The target is a CsbD family protein from Chloroflexota, or possibly one domain of it. Its binding site is mostly helical, with a short stretch of loop.

Target sequence: MADHSLRDRIQGDWKQLSGSVHHEWSKLTRDDVGQIKGNVEILAGKIQERYSVTEAEASKQIEQWISTFQAYKAKQTNSDPSSES

The starting binder is an antibody Fv: VH: EVQLLESGGGVVQPGGSLRLSCAASGFTFSSYGMNWVRQAPGRGLEWVSAIGARGSNAYYADSVKGRFTISRDNSKNTLYLQMNSLRAEDTAVYYCAKDASGYDSSFGDSGLDYWGQGTLVTVSS VL: DIVMTQSPLSLPVTPGEPASISCRSSQSMLGKSGIPFLDWYLQKPGQSPQLLIYLASNRFSGVPDRFSGSGSGTDFTLKISRVEAEDVGVYYCMQDLQHPFTFGQGTRLEIK

Predicted starting complex, target first:
Amino acid sequence: MADHSLRDRIQGDWKQLSGSVHHEWSKLTRDDVGQIKGNVEILAGKIQERYSVTEAEASKQIEQWISTFQAYKAKQTNSDPSSES
Amino acid sequence: EVQLLESGGGVVQPGGSLRLSCAASGFTFSSYGMNWVRQAPGRGLEWVSAIGARGSNAYYADSVKGRFTISRDNSKNTLYLQMNSLRAEDTAVYYCAKDASGYDSSFGDSGLDYWGQGTLVTVSS
Amino acid sequence: DIVMTQSPLSLPVTPGEPASISCRSSQSMLGKSGIPFLDWYLQKPGQSPQLLIYLASNRFSGVPDRFSGSGSGTDFTLKISRVEAEDVGVYYCMQDLQHPFTFGQGTRLEIK
């Protein structure tokens, strides 16, 4: 997937994604998370800084995180509220 | 509606082990971080450990690091704390607490919004 | 570790009168995001803690409006405008800016 596609999806879904960032990367402070504001380059930079990992490794982790979120989102949209309670 | 129910507390000798459980209901357990917080008799609250929603990322207070292991089973909606090499200073009521933030939340959701009733761990000879 | 210091540690009050509890952090809770990661909890006698205030000033669901929080940076205040008998218990501030999360020592509110 192109980096631009990933960037657009993070930016578009940031309100929903932002609540999970601290749990995915516990070394990020909540102040770190508050600085990201949907900018994938800032997120990757914070991961690299706090975890001392390469840009490639940070991007891999971000892709895995987005995949988890998309799977969660798909379950919500496929659920029938009347049958899932 | 959110309910957290701890179990597994008891009396154990120093050096012993216990495994605490926290059964969760009333929310999407797999979407939220979870915490253990303890309170020694007559004392204040001390954060012990946290685990992320997927269970792959855990963090510990220095006082328990290397002795305690937090884990979760999202298929059973259950949080765990494995406590090894227990010491007298580990004597406390242990609370399970839900993080307000996770996949089903936004950045501005904050705090330990729901707590269980606690389970007592006593370490004495 | 961020140290949270509460005062007073014991707070006797007459019902119907206001109460004020201070919490001071060893470093700023605001950071570059401008969001104060400071929460308040109440532990009533014989009960588990319950969330009252999050992000310094937001009341949690179901918390009466006589409770309010304020402050920024390192100095935070919880106020109860008119204390009721049900408000008895120990009040804790907590920072959740970074691990390890840390609590203040607690303020015991009692009815005179």
């Amino acid at each position: 997937m192109a980096d631009h596609s990933l960037r657009d999806r993070i930016q578009g879904d940031w309100k929903q994604l932002s609540g999970s960032v601290h749990h995915e990367w516990s070394k990020l402070t909540r102040d770190d998370v508050g600085q990201i504001k949907g900018n994938v380059e800032i997120l990757a930079g914070k991961i690299q800084e706090r975890y001392s990992v390469t840009e490639a490794e940070a991007s891999k982790q971000i892709e895995q995180w987005i995949s988890t979120f998309q799977a969660y989102k798909a379950k919500q949209t496929n659920s029938d509220p009347s049958s899932e309670s | 509606e959110v309910q957290l129910l701890e179990s597994g507390g008891g009396v154990v000798q120093p050096g012993g082990s216990l495994r605490l459980s926290c059964a969760a209901s009333g929310f999407t357990f797999s979407s939220y971080g979870m915490n253990w917080v303890r309170q020694a008799p007559g004392r204040g609250l001390e954060w012990v450990s946290a685990i992320g929603a997927r269970g792959s990322n855990a963090y510990y207070a220095d006082s328990v690091k290397g002795r305690f292991t937090i884990s979760r089973d999202n298929s059973k909606n259950t949080l765990y704390l494995q406590m090894n090499s227990l010491r007298a200073e580990d004597t406390a009521v242990y609370y399970c607490a839900k993080d307000a933030s996770g996949y089903d939340s936004s950045f501005g959701d904050s705090g330990l919004d729901y707590w269980g009733q606690g389970t007592l761990v006593t370490v004495s000879s | 570790d961020i140290v949270m210091t509460q005062s007073p540690l014991s707070l006797p009050v007459t019902p119907g009168e206001p109460a004020s509890i201070s919490c001071r952090s060893s470093q700023s809770m605001l950071g570059k995001s401008g969001i104060p990661f400071l929460d308040w909890y109440l532990q009533k006698p014989g009960q588990s803690p319950q969330l009252l205030i999050y992000l310094a000033s937001n009341r949690f669901s179901g918390v009466p409006d006589r409770f309010s929080g304020s402050g920024s940076g390192t100095d935070f205040t919880l106020k109860i405008s008119r204390v009721e008998a049900e408000d008895v218990g120990v009040y804790y501030c907590m920072q959740d800016l970074q691990h390890p999360f840390t609590f203040g020592q607690g303020t015991r509110l009692e009815i005179k």

The site takes in helical surface from Lys15 to Glu24, Arg30 to Gln35 and Thr68 to Gln76, plus loop residues Ser26 and Thr29. Binder residues carry H: (heavy) or L: (light) and are numbered sequentially along each chain; target residues have no prefix. Every structure and binding verdict here is computed, and none is measured. Each variant is built on and compared with the template, the best design so far.

## Variant 1: CDR-H3 and CDR-L1

What does H:S110M/L:S33D do to the starting design? It underperforms in silico. In the template, L:Ser33 hydrogen-bonds to Asp31 and rests against Gly34, while H:Ser110 only grazes Arg30. The variant cannot be placed reliably. An aspartate beside Asp31 plausibly brings charge repulsion, though the methionine may share the blame.

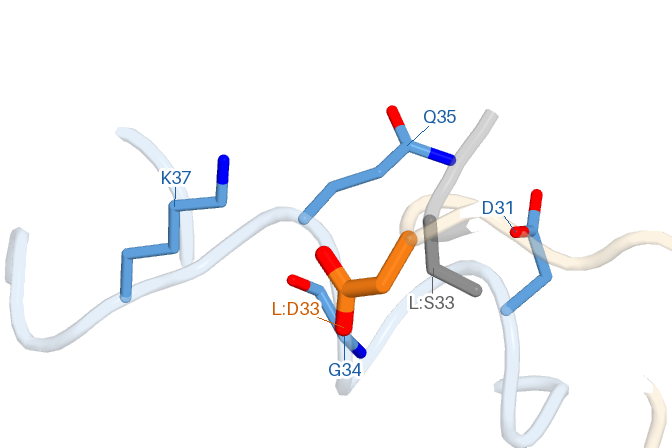
L:S33D laid onto the template's pose near Asp31, Gly34, Gln35 and Lys37, with the old side chain gray, the new one orange and target residues blue. In every panel, a dashed line is a polar contact in that particular model; the text counts only contacts that most of the models share.

## Variant 2: Neighboring serines

How does H:S105L/H:S106Y compare? The calculation disfavors it. Both CDR-H3 serines lie lightly against the helix around Lys15 and Gly19. No dependable binding mode emerges with leucine and tyrosine, so one or both may be too bulky for this close approach.

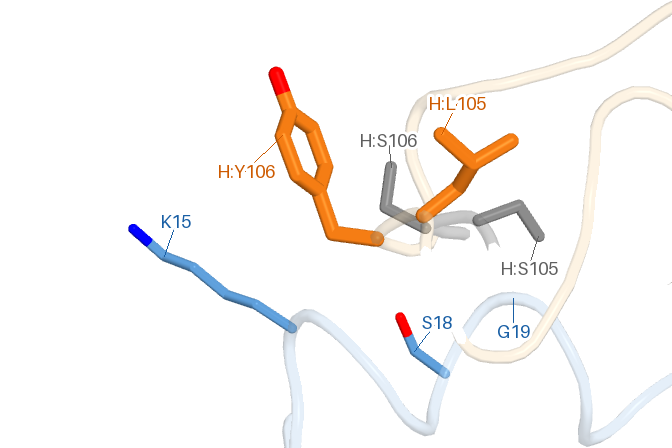
H:S105L and H:S106Y beside Lys15, Ser18 and Gly19.

## Variant 3: Serines on both chains

What follows from H:S101R/L:S33N? The modelled interaction gets weaker. Both serines donate or accept hydrogen bonds, H:Ser101 with His23 and L:Ser33 with Asp31, and the variant's placement is uncertain. Arginine would put a long, positive side chain near Arg30, a possible liability that cannot be separated from the asparagine's effect.

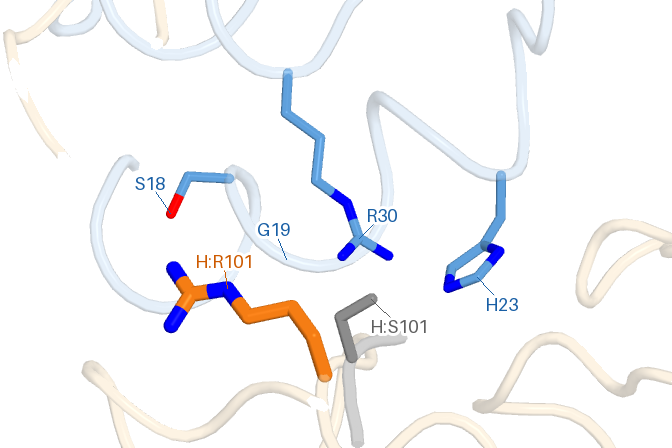
H:S101R laid onto the template's pose, with Ser18, Gly19, His23 and Arg30.

## Variant 4: Leucine in CDR-L1

Does L:G31L change the prediction? The result is essentially level, and the template stays. Leucine, like glycine, only brushes Asp31, although L:Asp96 adds a backbone hydrogen bond to Arg30. The position seems to have room for a side chain but little for a hydrophobic one to cover.

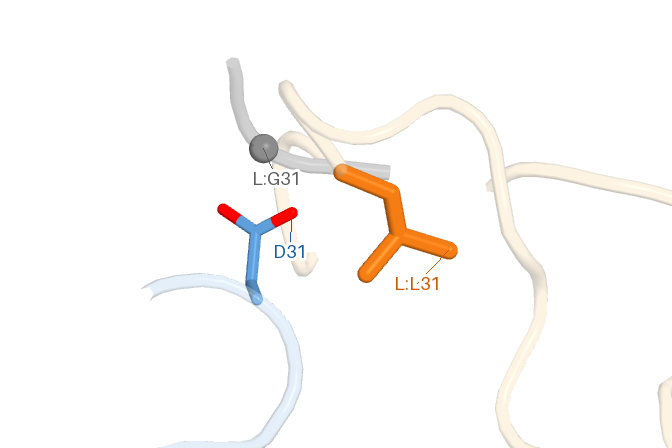
L:G31L next to Asp31.

## Variant 5: Light-chain aromatics

How does L:F37V/L:F101Y fare? It is expected to reduce affinity. L:Phe37 in CDR-L1 lies against Arg30, whereas L:Phe101 in CDR-L3 hardly reaches His22. The variant has no trustworthy geometry. Valine may deprive the arginine of a broad supporting surface, but the tyrosine's part is unknown.

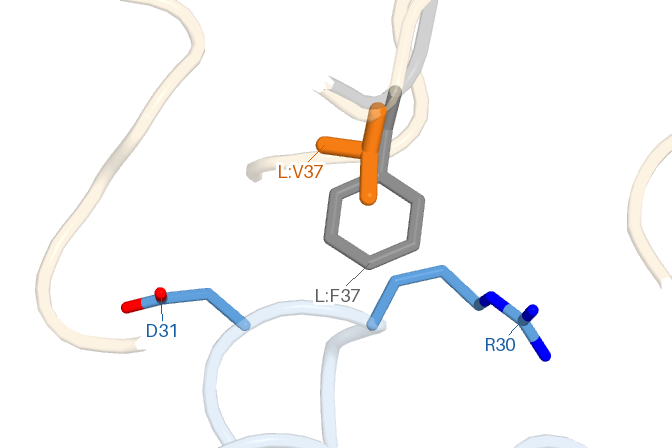
L:F37V near Arg30 and Asp31.

## Variant 6: Leucine in CDR-H1

What is the effect of H:G33L? This variant is disfavored by the calculation. H:Gly33 makes only glancing contact with His23, and with leucine there the complex has no well-defined arrangement. The glycine may be leaving space that the histidine or neighboring binder loops need.

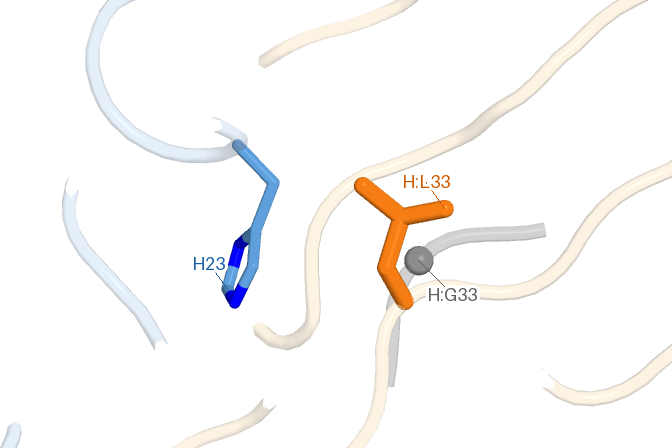
H:G33L beside His23.

## Variant 7: The third loop of each chain

What happens with H:F107I/L:H99Y? It outperforms the template in silico by a wide margin, and both substitutions are carried forward. H:Phe107 covers Ser18, Val33 and Gly34. Isoleucine keeps the Val33 contact and the backbone hydrogen bond to Ser18, and adds one to Arg30. L:Tyr99 gives up histidine's bond to the Ser26 backbone but lies against both His22 and Ser26.

Elsewhere, H:Ser105 and H:Ser106 form backbone-to-backbone bonds with Gly19 and Lys15, and H:Tyr59 bonds to the His23 backbone, while H:Tyr103 stops packing against Glu24. The smaller isoleucine may let CDR-H3 settle along the helix, though neither substitution is tested alone.

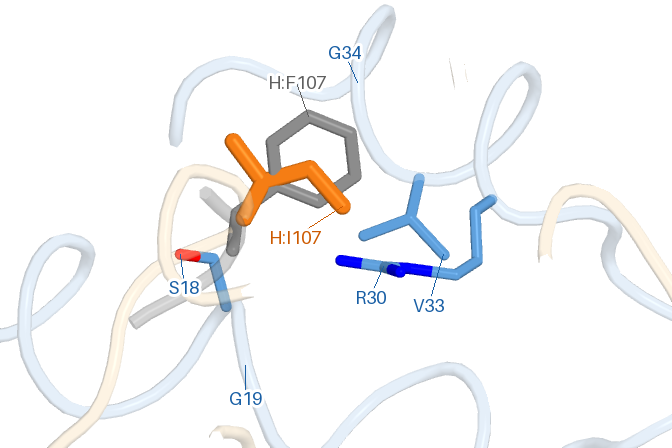
H:F107I among Ser18, Gly19, Arg30, Val33 and Gly34.

## Variant 8: Lysine in CDR-H1

What does H:S31K bring? The modelled interaction gets stronger, and this variant becomes the template. Serine scarcely reaches Tyr72 and Gln76, whereas lysine lies against Tyr72, probably because its long chain can span the gap to the ring. H:Asn57 also gains packing against Glu24, and H:Asp104 against Gln16.

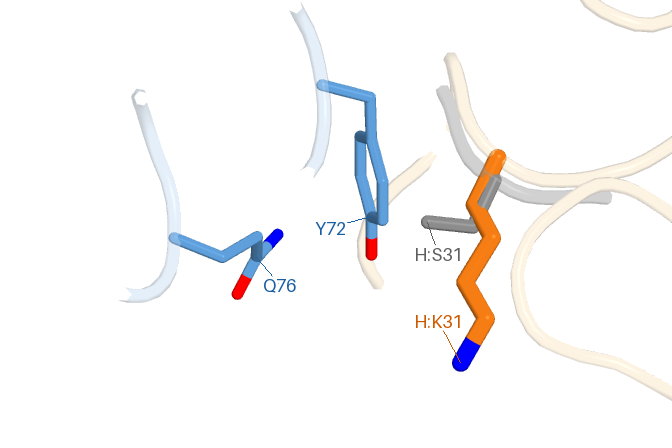
H:S31K near Tyr72 and Gln76.

## Variant 9: CDR-H1 and CDR-H3

Where does H:G33L/H:S105A stand? It underperforms badly in silico. H:Gly33 borders His23, and H:Ser105 now bonds backbone to backbone with Gln16 and Gly19. The variant yields no reliable complex. Alanine could in principle keep those bonds, so the leucine, already disfavored alone, is the likelier cause.

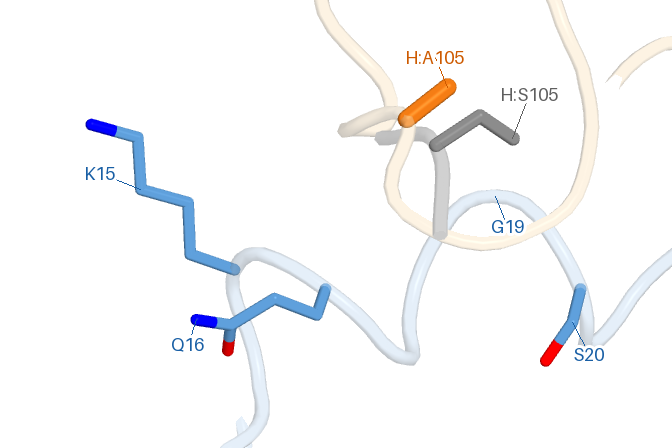
H:S105A with Lys15, Gln16, Gly19 and Ser20.

## Variant 10: Asparagine in CDR-L1

How is L:F37N judged? The calculation disfavors it. Asparagine keeps phenylalanine's contact with Arg30 and adds a hydrogen bond. H:Ile107 and L:Asp96 also gain packing against that arginine, but H:Ser110 loses its hydrogen bond to it. An aromatic face may suit the flat guanidinium group better than a small amide does, which would also fit the valine result.

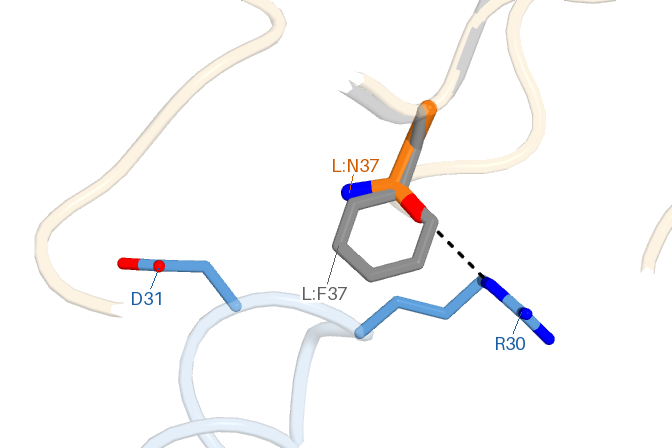
L:F37N beside Arg30 and Asp31.

## Variant 11: Serine in CDR-L1

What comes of L:G31S? It is expected to reduce affinity. Serine forms a hydrogen bond to Asp31, which glycine only skims, so the contacts do not explain the loss. Size is an unlikely cause, since leucine was tolerated here on an earlier template.

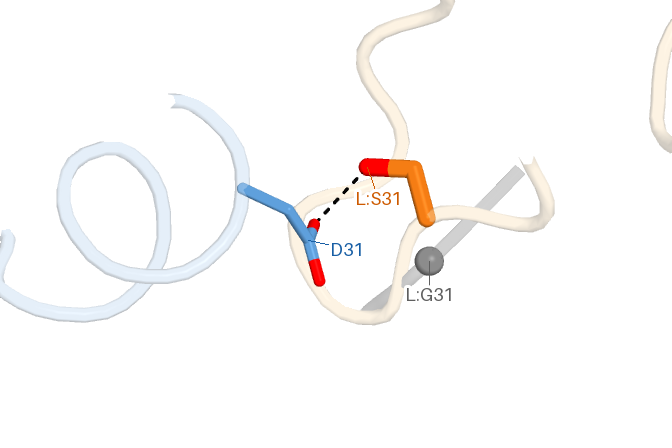
L:G31S next to Asp31.

## Variant 12: Proline in CDR-H3

How does the complex respond to H:S106P? The modelled interaction gets much weaker. Proline still rests on Lys15 but loses serine's backbone-to-backbone bond with it. H:Asn57 and H:Asp104 lose their packing against Glu24 and Gln16, and new hydrogen bonds from H:Lys31 to Gln76 and H:Asn57 to His23 do not compensate. Proline lacks an amide hydrogen and restricts the backbone, so it probably spoils the loop's fit.

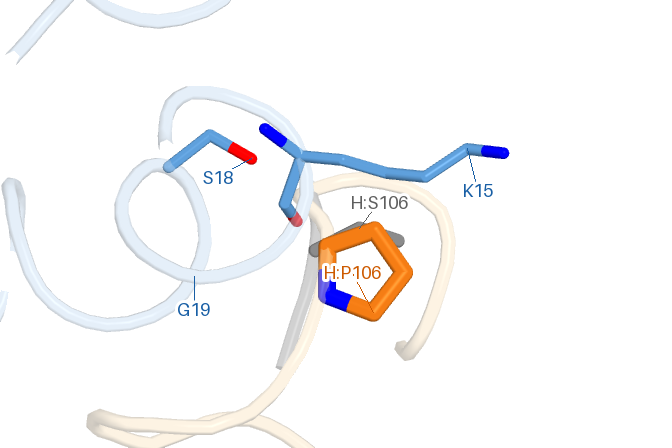
H:S106P with Lys15, Ser18 and Gly19.

## Variant 13: A pair in CDR-H2

What does H:A53I/H:Y59F do? It is favored by the calculation and becomes the template. H:Ala53 has no lasting target contact, but isoleucine reaches Ser20 and His23. H:Phe59, lacking a hydroxyl, loses tyrosine's bond to the His23 backbone and now only brushes Ser26.

H:Asp99 gains a salt bridge with Arg30, while H:Asn57 loses packing against Glu24 and H:Tyr103 loses its Glu24 bond and Trp65 contact. Isoleucine filling a gap is a plausible source of the gain, but the pair is not separated.

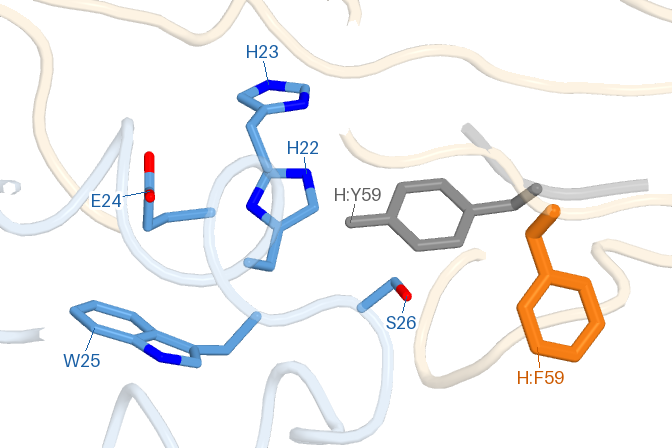
H:Y59F alongside His22, His23, Glu24, Trp25 and Ser26.

## Variant 14: Glutamate in CDR-H1

How does H:G33E perform? The calculation strongly disfavors it. Where glycine just grazes His23, glutamate forms a salt bridge with Arg30. However, CDR-H2 loses its contacts from H:Ile53 to Ser20, H:Arg54 to Thr68 and H:Asn57 to the Glu24 backbone. H:Tyr103 gains contacts with Ser20 and His23, and H:Asn57 with Ser26. This rearrangement suggests that, as with leucine, a side chain here crowds the interface.

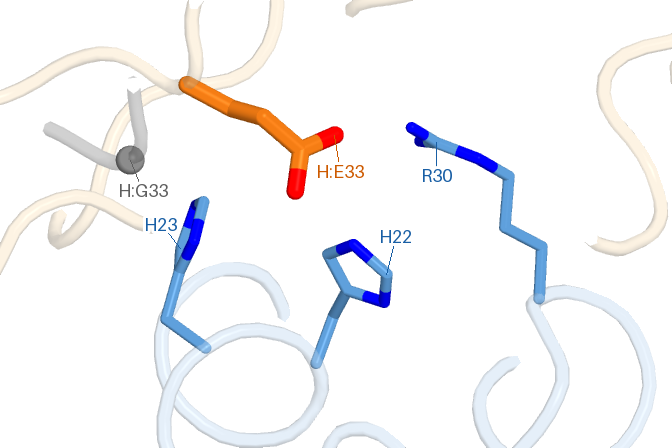
H:G33E near His22, His23 and Arg30.

## Variant 15: A pair in CDR-H3

What is the outcome of H:S101Q/H:D104I? A large drop in affinity is expected. H:Ser101 hydrogen-bonds to Gly19, His23 and Arg30; of these bonds, glutamine keeps only the one to Arg30. H:Ile104 retains aspartate's backbone bond with Gln16 and trades its Gln76 bond for packing against Gln16, Phe69, Tyr72, Lys73 and Gln76.

H:Ser106 and H:Ser110 also lose their bonds to Lys15 and Arg30. The added packing apparently cannot replace the polar network, though either substitution could be responsible.

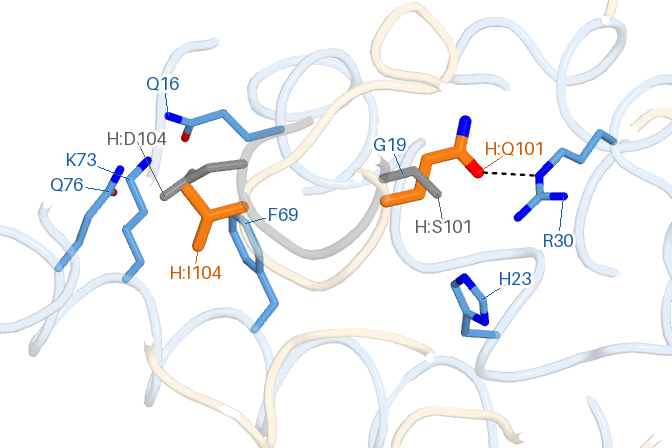
H:D104I and H:S101Q among Gln16, Gly19, His23, Arg30, Phe69, Lys73 and Gln76.

## Variant 16: Glutamate with isoleucine

What about H:G33E/H:D104I? It heavily underperforms the template in silico. The substitutions replace the glycine beside His23 and the aspartate bonded to Gln16 and Gln76, and no credible docking results. Glutamate alone is already strongly disfavored, so little can be concluded about isoleucine.

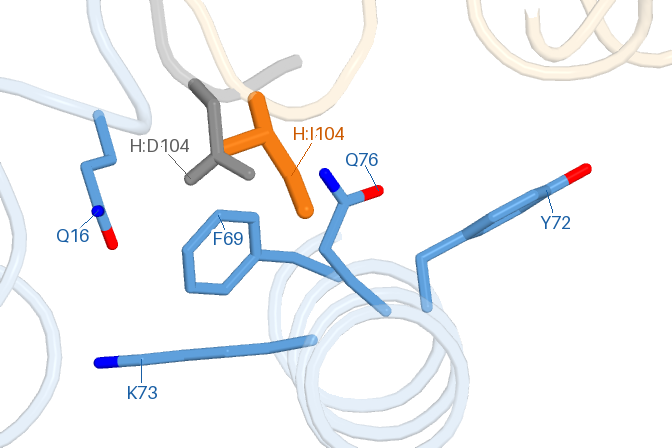
H:D104I with Gln16, Phe69, Tyr72, Lys73 and Gln76.

## Variant 17: The first loop of each chain

How does H:G33E/L:I35L compare? The modelled interaction is far weaker. L:Ile35 makes only marginal contact with Gly34, as H:Gly33 does with His23, and the variant's position on the target is unresolved. Leucine is a conservative replacement, so the glutamate probably accounts for the loss.

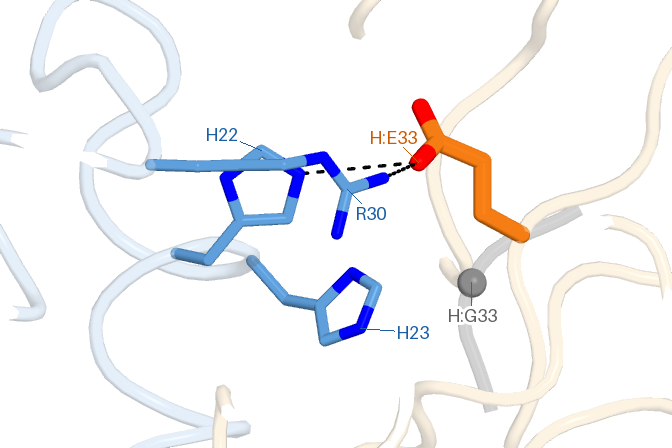
H:G33E with His22, His23 and Arg30.

## Variant 18: CDR-H1 and CDR-H2

What results from H:G33E/H:F59Y? It is strongly disfavored by the calculation. Glutamate turns glycine's slight His23 contact into packing, bonds to His22 and forms a salt bridge with Arg30. Tyrosine, like phenylalanine, only skims Ser26 and does not recover its earlier His23 bond. H:Tyr103 gains contacts with Ser20 and Glu24, but the same CDR-H2 contacts disappear as with H:G33E alone, again suggesting crowding.

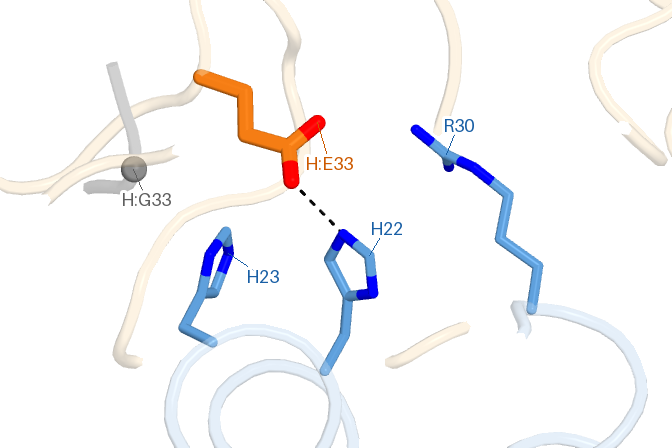
H:G33E beside His22, His23 and Arg30.

## The resulting design

The best design is variant 13, which carries H:S31K/H:A53I/H:Y59F/H:F107I/L:H99Y. It far outperforms the starting design in silico, and its predicted interface is of moderate confidence.

Its sequence is: VH: EVQLLESGGGVVQPGGSLRLSCAASGFTFSKYGMNWVRQAPGRGLEWVSAIGIRGSNAFYADSVKGRFTISRDNSKNTLYLQMNSLRAEDTAVYYCAKDASGYDSSIGDSGLDYWGQGTLVTVSS VL: DIVMTQSPLSLPVTPGEPASISCRSSQSMLGKSGIPFLDWYLQKPGQSPQLLIYLASNRFSGVPDRFSGSGSGTDFTLKISRVEAEDVGVYYCMQDLQYPFTFGQGTRLEIK

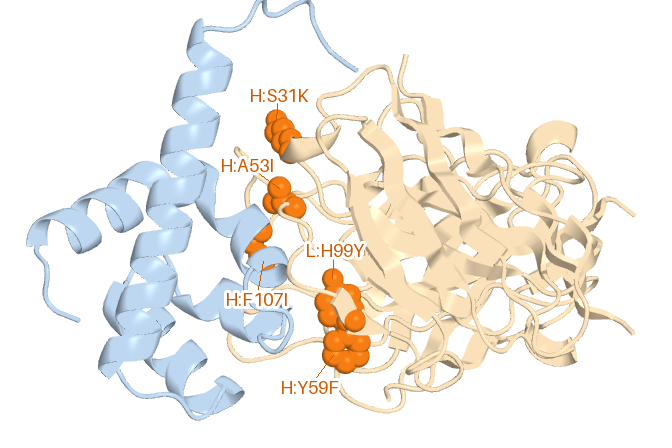
The whole final complex, with the target pale blue, the binder pale orange and the side chains that differ from the start as orange spheres.

## What this target wants

The predictions favor a CDR-H3 that lies close along the Lys15 to His23 helix, with backbone hydrogen bonds from H:Gly102 and H:Asp104 through H:Ile107. Small serines suit H:101, H:105 and H:106, while the ring of H:Tyr103 covers Ser20, Phe69 and Tyr72.

Arg30 is a hub in the models, held by the acids H:Asp99 and L:Asp96, the hydroxyls of H:Ser101 and H:Ser110, and the aromatic L:Phe37. Glu24 pairs with the positive H:Arg54, and Asp31 with the small, neutral L:Ser33.

The calculation also favors a long side chain at H:31 to reach Tyr72. Isoleucine at H:107 with tyrosine at L:99, and isoleucine at H:53 with phenylalanine at H:59, are supported only as pairs.

The predictions argue against replacing H:Gly33 with leucine or glutamate, putting proline at H:106 or serine at L:31, and removing the ring at L:37. Less certainly, they disfavor enlarging the CDR-H3 serines or placing an acid beside Asp31. A new hydrogen bond or salt bridge does not by itself improve modelled binding, especially when established contacts are lost to make room for it.